# Fitting a two-helix minibinder to a cytochrome c domain

The surface this binder covers is mostly loops, with a few helical residues, and it mixes exposed backbone with hydrophobic and polar side chains. It belongs to a cytochrome c domain-containing protein from Bacteroidota.

Target sequence: MKKTLVGLALLALAGGPALAQKKPAPKAKIPAKKTATAGVPAASLLQGKSIYTQYCLTCHQADGGGVDGLNPPLTKTDYVLGDKTRLVRVLLNGLQGVDINGEPYNNVMPSQDYLNDQQMADVLTFVRNSFGNKASAVKAAEVKAVRVANKK

Starting binder, 69 residues: KRKKKKKLMRRAKRQIEMTREALRVVRAEARAGNGGGEEAHQRRHHERNLEQLLSNYKYLYKKLERELA

Predicted complex (target, then binder):
Amino acid sequence: MKKTLVGLALLALAGGPALAQKKPAPKAKIPAKKTATAGVPAASLLQGKSIYTQYCLTCHQADGGGVDGLNPPLTKTDYVLGDKTRLVRVLLNGLQGVDINGEPYNNVMPSQDYLNDQQMADVLTFVRNSFGNKASAVKAAEVKAVRVANKK
Amino acid sequence: KRKKKKKLMRRAKRQIEMTREALRVVRAEARAGNGGGEEAHQRRHHERNLEQLLSNYKYLYKKLERELA
């Protein structure tokens, strides 16, 4: 049922299947358009953006700026750019009662532990490389290690 | 102090509206029957998180409203 690309883009078929189906161009595979940072997979950025839009955007907003006094920003914060283990723990356990960039925030970030290891890796890689951030990717194995240690 | 509380109250109201919209979307996806067992579980958990957030924003809004009264 999940037609991957079902491209569902194809849904707009009023005029017929427009594009790719027409005459599949040779598939010269190209790296993803968005410039991948060295060591940051383009696929992770794409999947991470989808996960961010679905699970994170309501609170952290499309620009990653959060909401003053309620939800902290993701732009150039110590939590986002710093220790990956701590950042993964924020997703696993949630976060409350801490200041971000010296400012308090009233909302509680709920646990997101229902995301699997790869989903967490992808969304954190996206966040660490969006909104003006630039940092190394997060790998699913790193998330798995933290999740295993967190269950003690 | 009074100005900051009014700003925070307006921000909370906007977040209430956005959270309600996100809930509508998640619930509509559930009715469409999208996804298998893992995805359905993730969607239900996300829905519960949104409901809790909505409750928290409403509580904060009412608390600030009482303080400004």

All structures and outcomes here are computed from models of the interface, not measured. Each step mutates the baseline, the best design so far, and is compared with it.

## The tyrosine patch and the loop around D68

Step 1. Binder E29 grazes target Q54, while binder Q42 rests on target Y114 and hydrogen-bonds to its backbone and to Q119. What do E29Q and Q42N do?

Result: A predicted gain, and both mutations enter the baseline. Q29 makes no steady contact. N42 gives up the backbone bond but keeps Q119 and lies against both Y55 and Y114, so the shorter amide may fit this patch better. Binder L53 also reaches target C59.

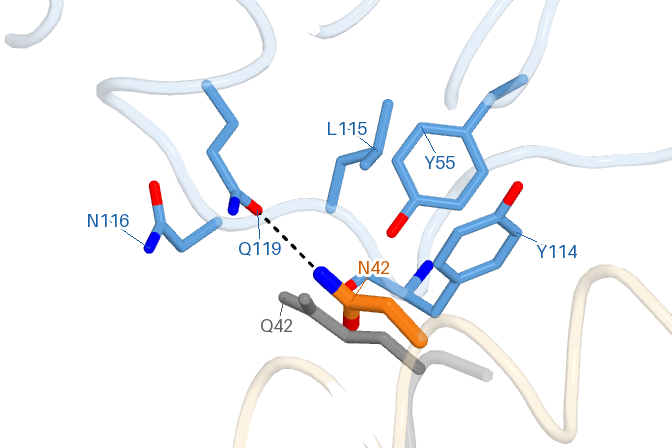
Q42N beside target Y55, Y114 and Q119, with the old side chain gray, the new one orange and target residues blue. These views use one predicted model apiece and draw its polar contacts as dashes; the text goes by what most predictions agree on, which may be fewer bonds.

Step 2. Binder R11 lies against target V67 and D68, and binder Q15 touches V67 and hydrogen-bonds to the target's T58 backbone. How do R11N and Q15M fare?

Result: The pair brings a predicted gain and is carried forward. N11 keeps V67 and bonds to the D68 backbone, while M15 spreads across target T58, V67 and L70, a largely nonpolar surface that plausibly suits methionine. Binder K7 gains a salt bridge with D68, although L53 leaves C59.

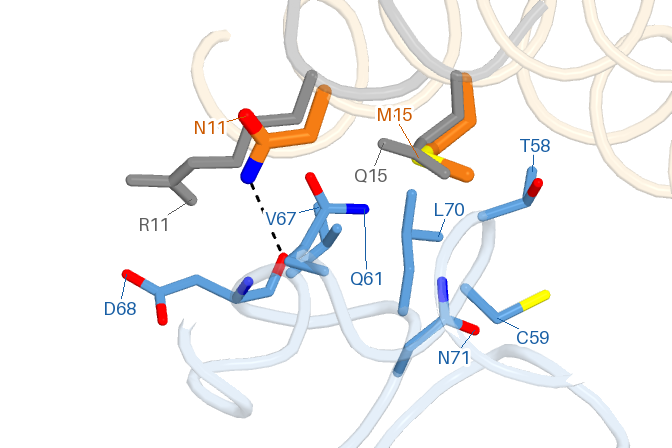
Q15M and R11N near target T58, V67, D68 and L70.

## The loops carrying P110 and L70

Step 3. Binder K7 pairs with target D68, and binder N49 sits on target P110 while bonding to the S111 backbone. What follows from K7H and N49V?

Result: A predicted loss, so the baseline stands. H7 only brushes D68, and V49 keeps P110 but has no side-chain group to bond with S111. Either missing polar interaction could be responsible.

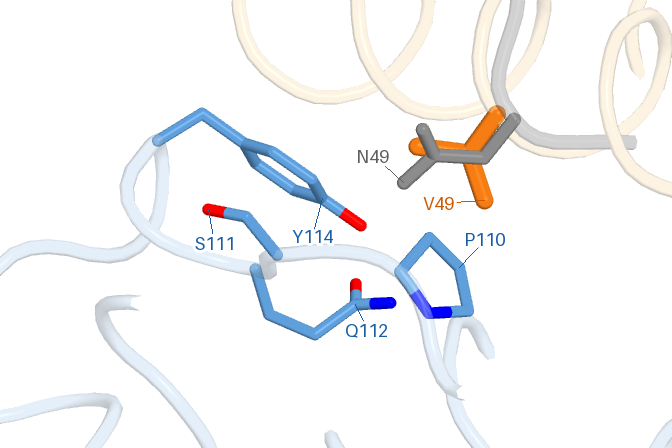
N49V beside target P110, S111 and Y114.

Step 4. Binder L8 covers target G69 and L70, while binder H41 hardly reaches target Y114. What about L8Y with H41V?

Result: The prediction is essentially unchanged, and neither mutation is kept. Y8 touches target D68 and G69, V41 has no lasting contact, and binder L60 settles on target N106. These exchanges may roughly cancel.

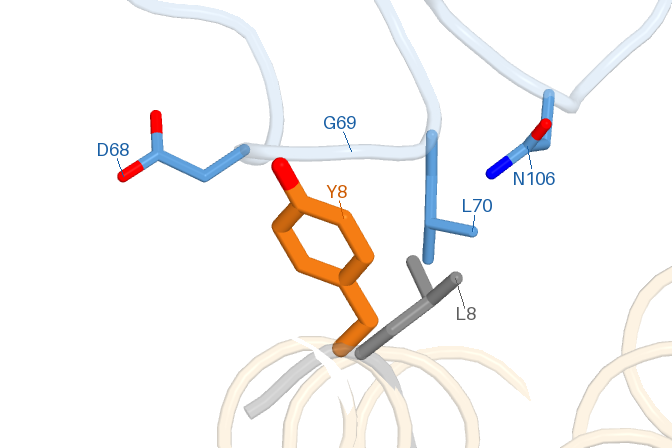
L8Y near target D68, G69 and L70.

## Across both binder helices

Step 5. Binder L8 rests on target G69 and L70, and binder N42 meets target Y55, Y114 and Q119. What happens with L8N and N42Y?

Result: The predicted loss is large. The binder cannot be placed on the target with confidence, so there are no reliable contacts to explain it.

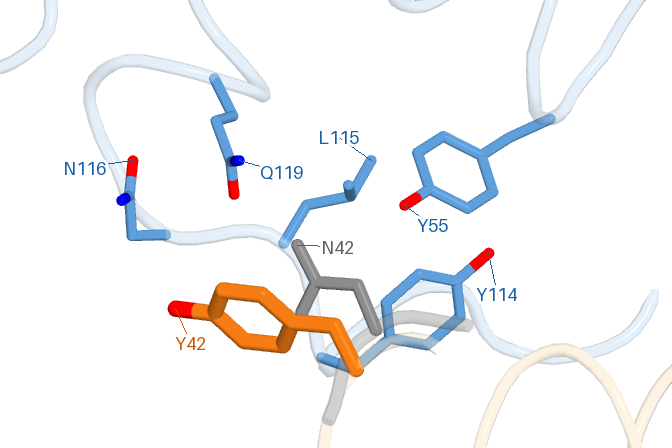
N42Y with target Y55, Y114 and Q119.

Step 6. Binder M15 spans target T58, V67 and L70, and binder L53 leans on target P110. How does the design respond to M15I and L53F?

Result: With a large predicted loss. I15 retains only V67. F53 reaches target C59, N107 and P110, but binder N49 loses its S111 bond and K7 no longer packs against D68. Branched isoleucine may lack methionine's reach, and the ring may displace its neighbors.

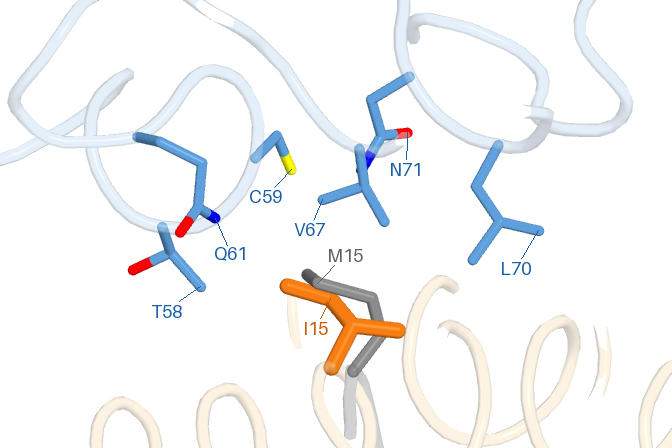
M15I among target T58, V67 and L70.

Step 7. Binder R14 skims target Q61 and V67, while binder N42 touches both target tyrosines, Y55 and Y114, and bonds to Q119. Where do R14L and N42W lead?

Result: To a large predicted loss. L14 finds no steady partner, W42 holds only Y114, and binder E38 loses its hydrogen bond to target N116. Tryptophan is probably too bulky for this site.

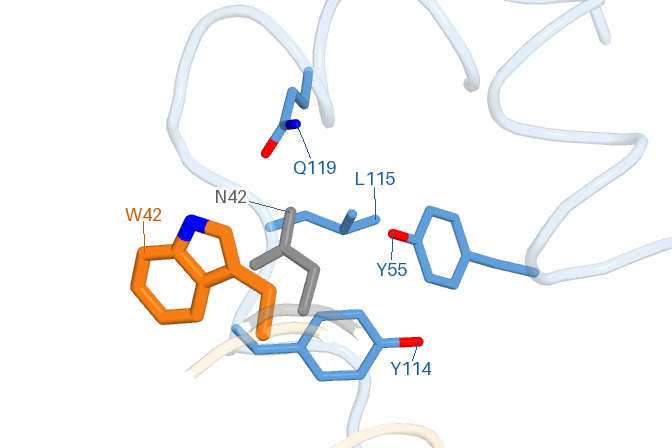
N42W beside target Y55, Y114 and Q119.

Step 8. Binder N11 touches target V67 and bonds to the D68 backbone, and binder N42 occupies the tyrosine patch. What comes of N11K and N42Q?

Result: A large loss is predicted. K11 keeps the backbone bond and forms a salt bridge with D68, while binder K7 loses its own and M15 leaves target T58. Q42 keeps all of asparagine's partners and adds a bond to the Y114 backbone, so its contacts do not explain the drop. The lysines may be competing for D68.

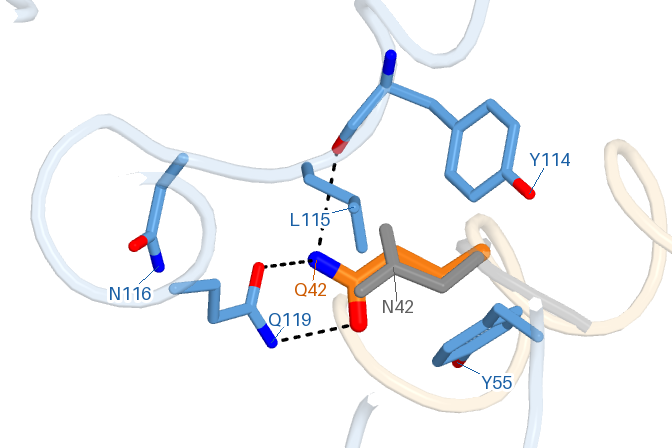
N42Q near target Y55, Y114 and Q119.

Step 9. With binder N11 again on target V67 and D68, and N42 on the tyrosines, what if the mutations are N11L and N42Q?

Result: This too is a large predicted loss. L11 touches V67 and D68 without the backbone bond, and Q42 bonds to Y114 and Q119 but misses Y55. Binder M15 slips off T58 and L70, and K7 stops packing against D68, suggesting that N11 helps seat the first helix.

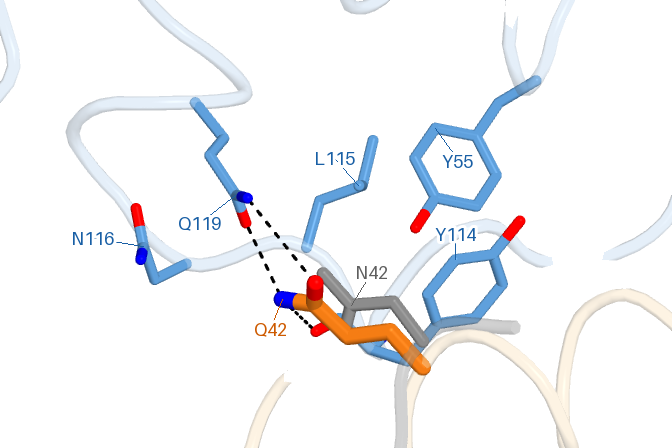
N42Q alongside target Y55, Y114 and Q119.

## From P110 to N116

Step 10. Binder N49 contacts target P110 and the S111 backbone, while binder L60 lightly touches target L70 and N106. What do N49L and L60F change?

Result: They produce a large predicted loss. L49 lies on P110 and Y114 without the S111 bond, and F60 presses on L70 and N106. Binder K7, M15 and L53 lose packing against target D68, L70 and P110, respectively, so the new hydrophobic contacts seem to disturb the wider fit.

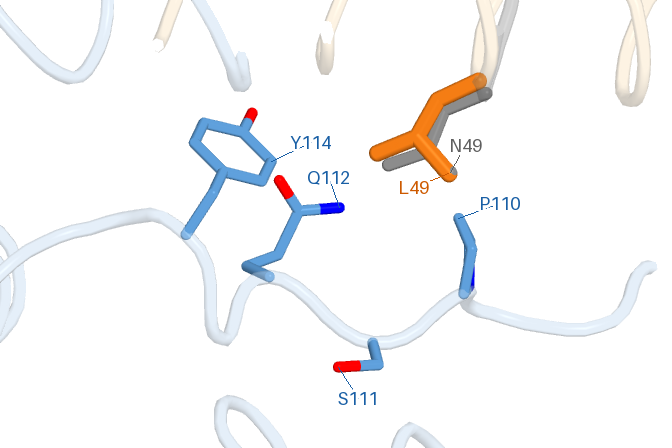
N49L beside target P110, S111 and Y114.

Step 11. Binder R14 just reaches target Q61 and V67, and binder L53 rests on target P110. How do R14E and L53Y compare with the baseline?

Result: They give a predicted loss. E14 has no stable contact, Y53 covers target C59 and P110, and binder L50 picks up target T58 as M15 loses it. K7's packing on D68 and N49's bond to S111 disappear, as in step 6, hinting that a ring at 53 crowds the interface.

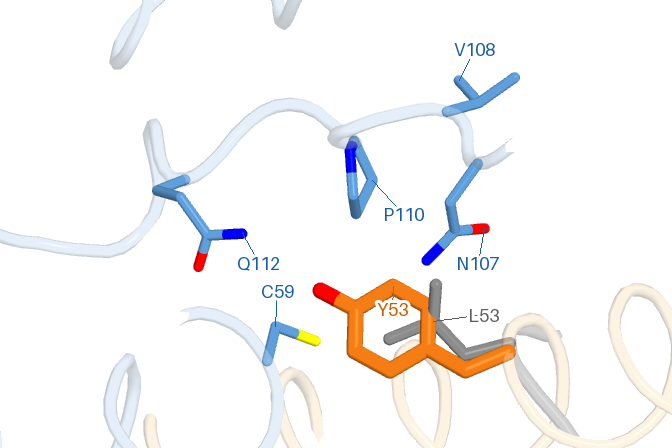
L53Y near target C59, N107 and P110.

Step 12. Binder E38 hydrogen-bonds to target N116, and binder N42 to target Q119 beside the tyrosines. What is the effect of E38S and N42L?

Result: A large predicted loss. S38 makes no steady contact, L42 touches only Y114, and binder L53 leaves target P110. Removing the neighboring hydrogen bonds likely loosens this end of the second helix.

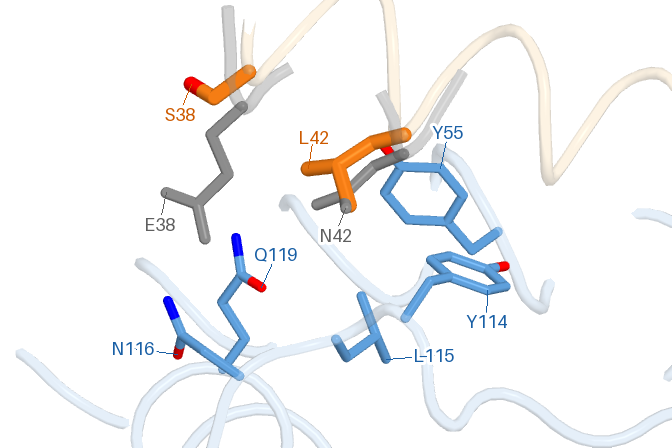
N42L and E38S with target Y55, Y114, N116 and Q119.

## Around L70 and the helix carrying Y55

Step 13. Binder L8 lies over target G69 and L70, and binder N42 against target Y55, Y114 and Q119. How do L8P and N42Q turn out?

Result: The pair shows a predicted loss. P8 has no lasting contact, and binder M15 loses L70. Q42 bonds to Y114 and Q119 but leaves Y55. Proline removes leucine's packing and may also distort the helix.

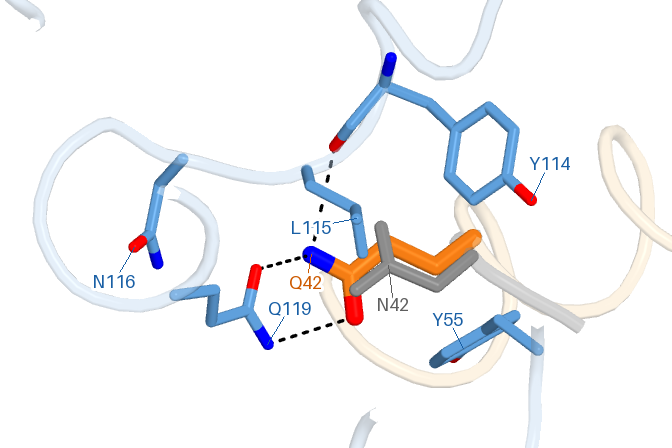
N42Q among target Y55, Y114 and Q119.

Step 14. Binder A12 and R43 only graze target L70 and Y55, respectively. What happens on making A12F and R43M?

Result: A large predicted loss follows. F12 now rests on L70 and M43 on target Q54 and Y55, while binder K7 loses its packing against D68. These contacts do not readily explain so steep a fall.

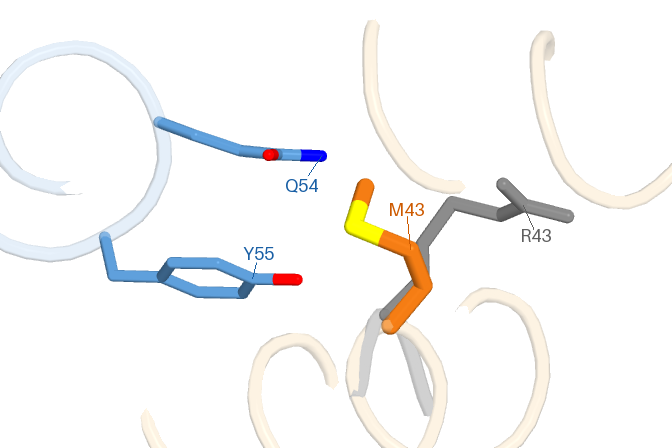
R43M beside target Q54 and Y55.

Step 15. Binder T19 brushes target T58, and binder H46 touches target Y55 while bonding to the Q54 backbone. What do T19H and H46T bring?

Result: The design suffers a large predicted loss. H19 meets T58, and T46 keeps Y55 without the Q54 bond. Binder M15 loses T58 and L70, and N42 its bond to Q119. H19 may intrude on M15, while threonine is probably too short to reach Q54.

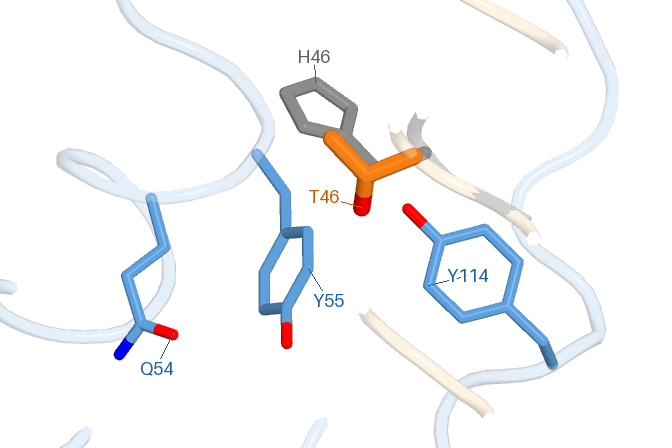
H46T near target Q54, Y55 and Y114.

## Beside Y114 and P110

Step 16. Binder H41 scarcely touches target Y114, and binder L53 sits on target P110. What results from H41Y and L53N?

Result: A predicted gain, making this the new baseline. Y41 packs against Y114, N53 only skims target C59, N107, V108 and P110, and binder L60 meets target N106. The aromatic contact is a plausible cause, but neither mutation is tested alone.

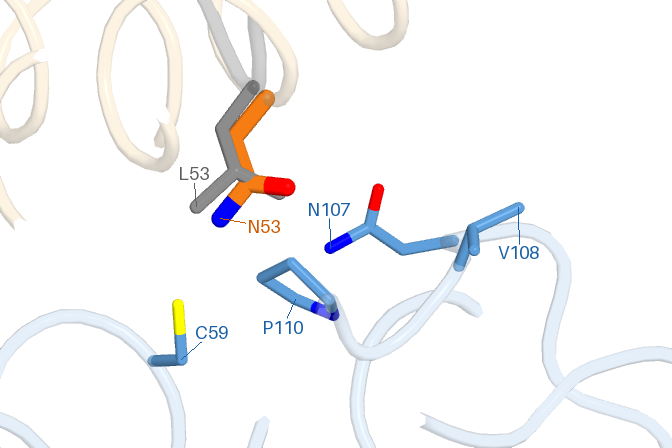
L53N with target C59, N107, V108 and P110.

## The whole interface

The best design is that of step 16, carrying R11N, Q15M, E29Q, H41Y, Q42N and L53N. It shows a large predicted gain over the start, and its interface is modelled with confidence.

Final sequence: KRKKKKKLMRNAKRMIEMTREALRVVRAQARAGNGGGEEAYNRRHHERNLEQNLSNYKYLYKKLERELA

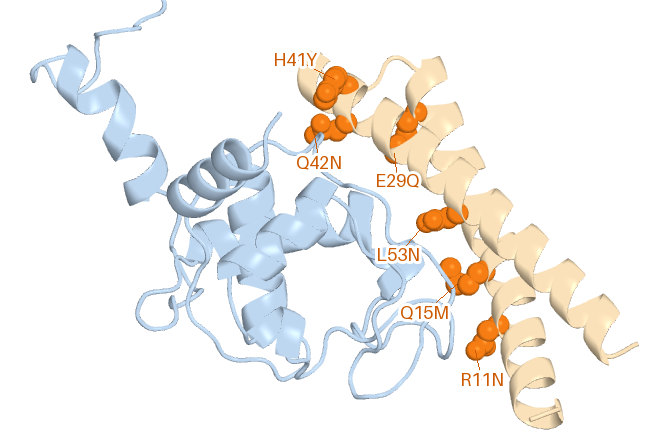
The final complex, with the target pale blue, the binder pale orange and side chains that differ from the start as orange spheres.

What does this target want from a binder? Because mutations come in pairs, preferences at single positions are inferences. On the binder's first helix, the predictions favor a positive K7 and a small amide at 11 for target D68, with hydrophobic L8 and long, flexible M15 over the surface around target V67 and L70.

On the second helix, they favor binder Y41, N42, H45 and H46 against target Y55 and Y114, and binder L60 against target N106. Polar side chains supply hydrogen bonds from binder to target: E38 to N116, N42 to Q119, H46 and N49 to the Q54 and S111 backbones, and Y57 to N71 and N107.

The predictions disfavor every tested pair that puts something larger than asparagine at binder position 42, a ring at 53, or a purely hydrophobic side chain at 11 or 49. They favor adding packing only where the existing hydrogen bonds and the contacts of K7 and M15 survive.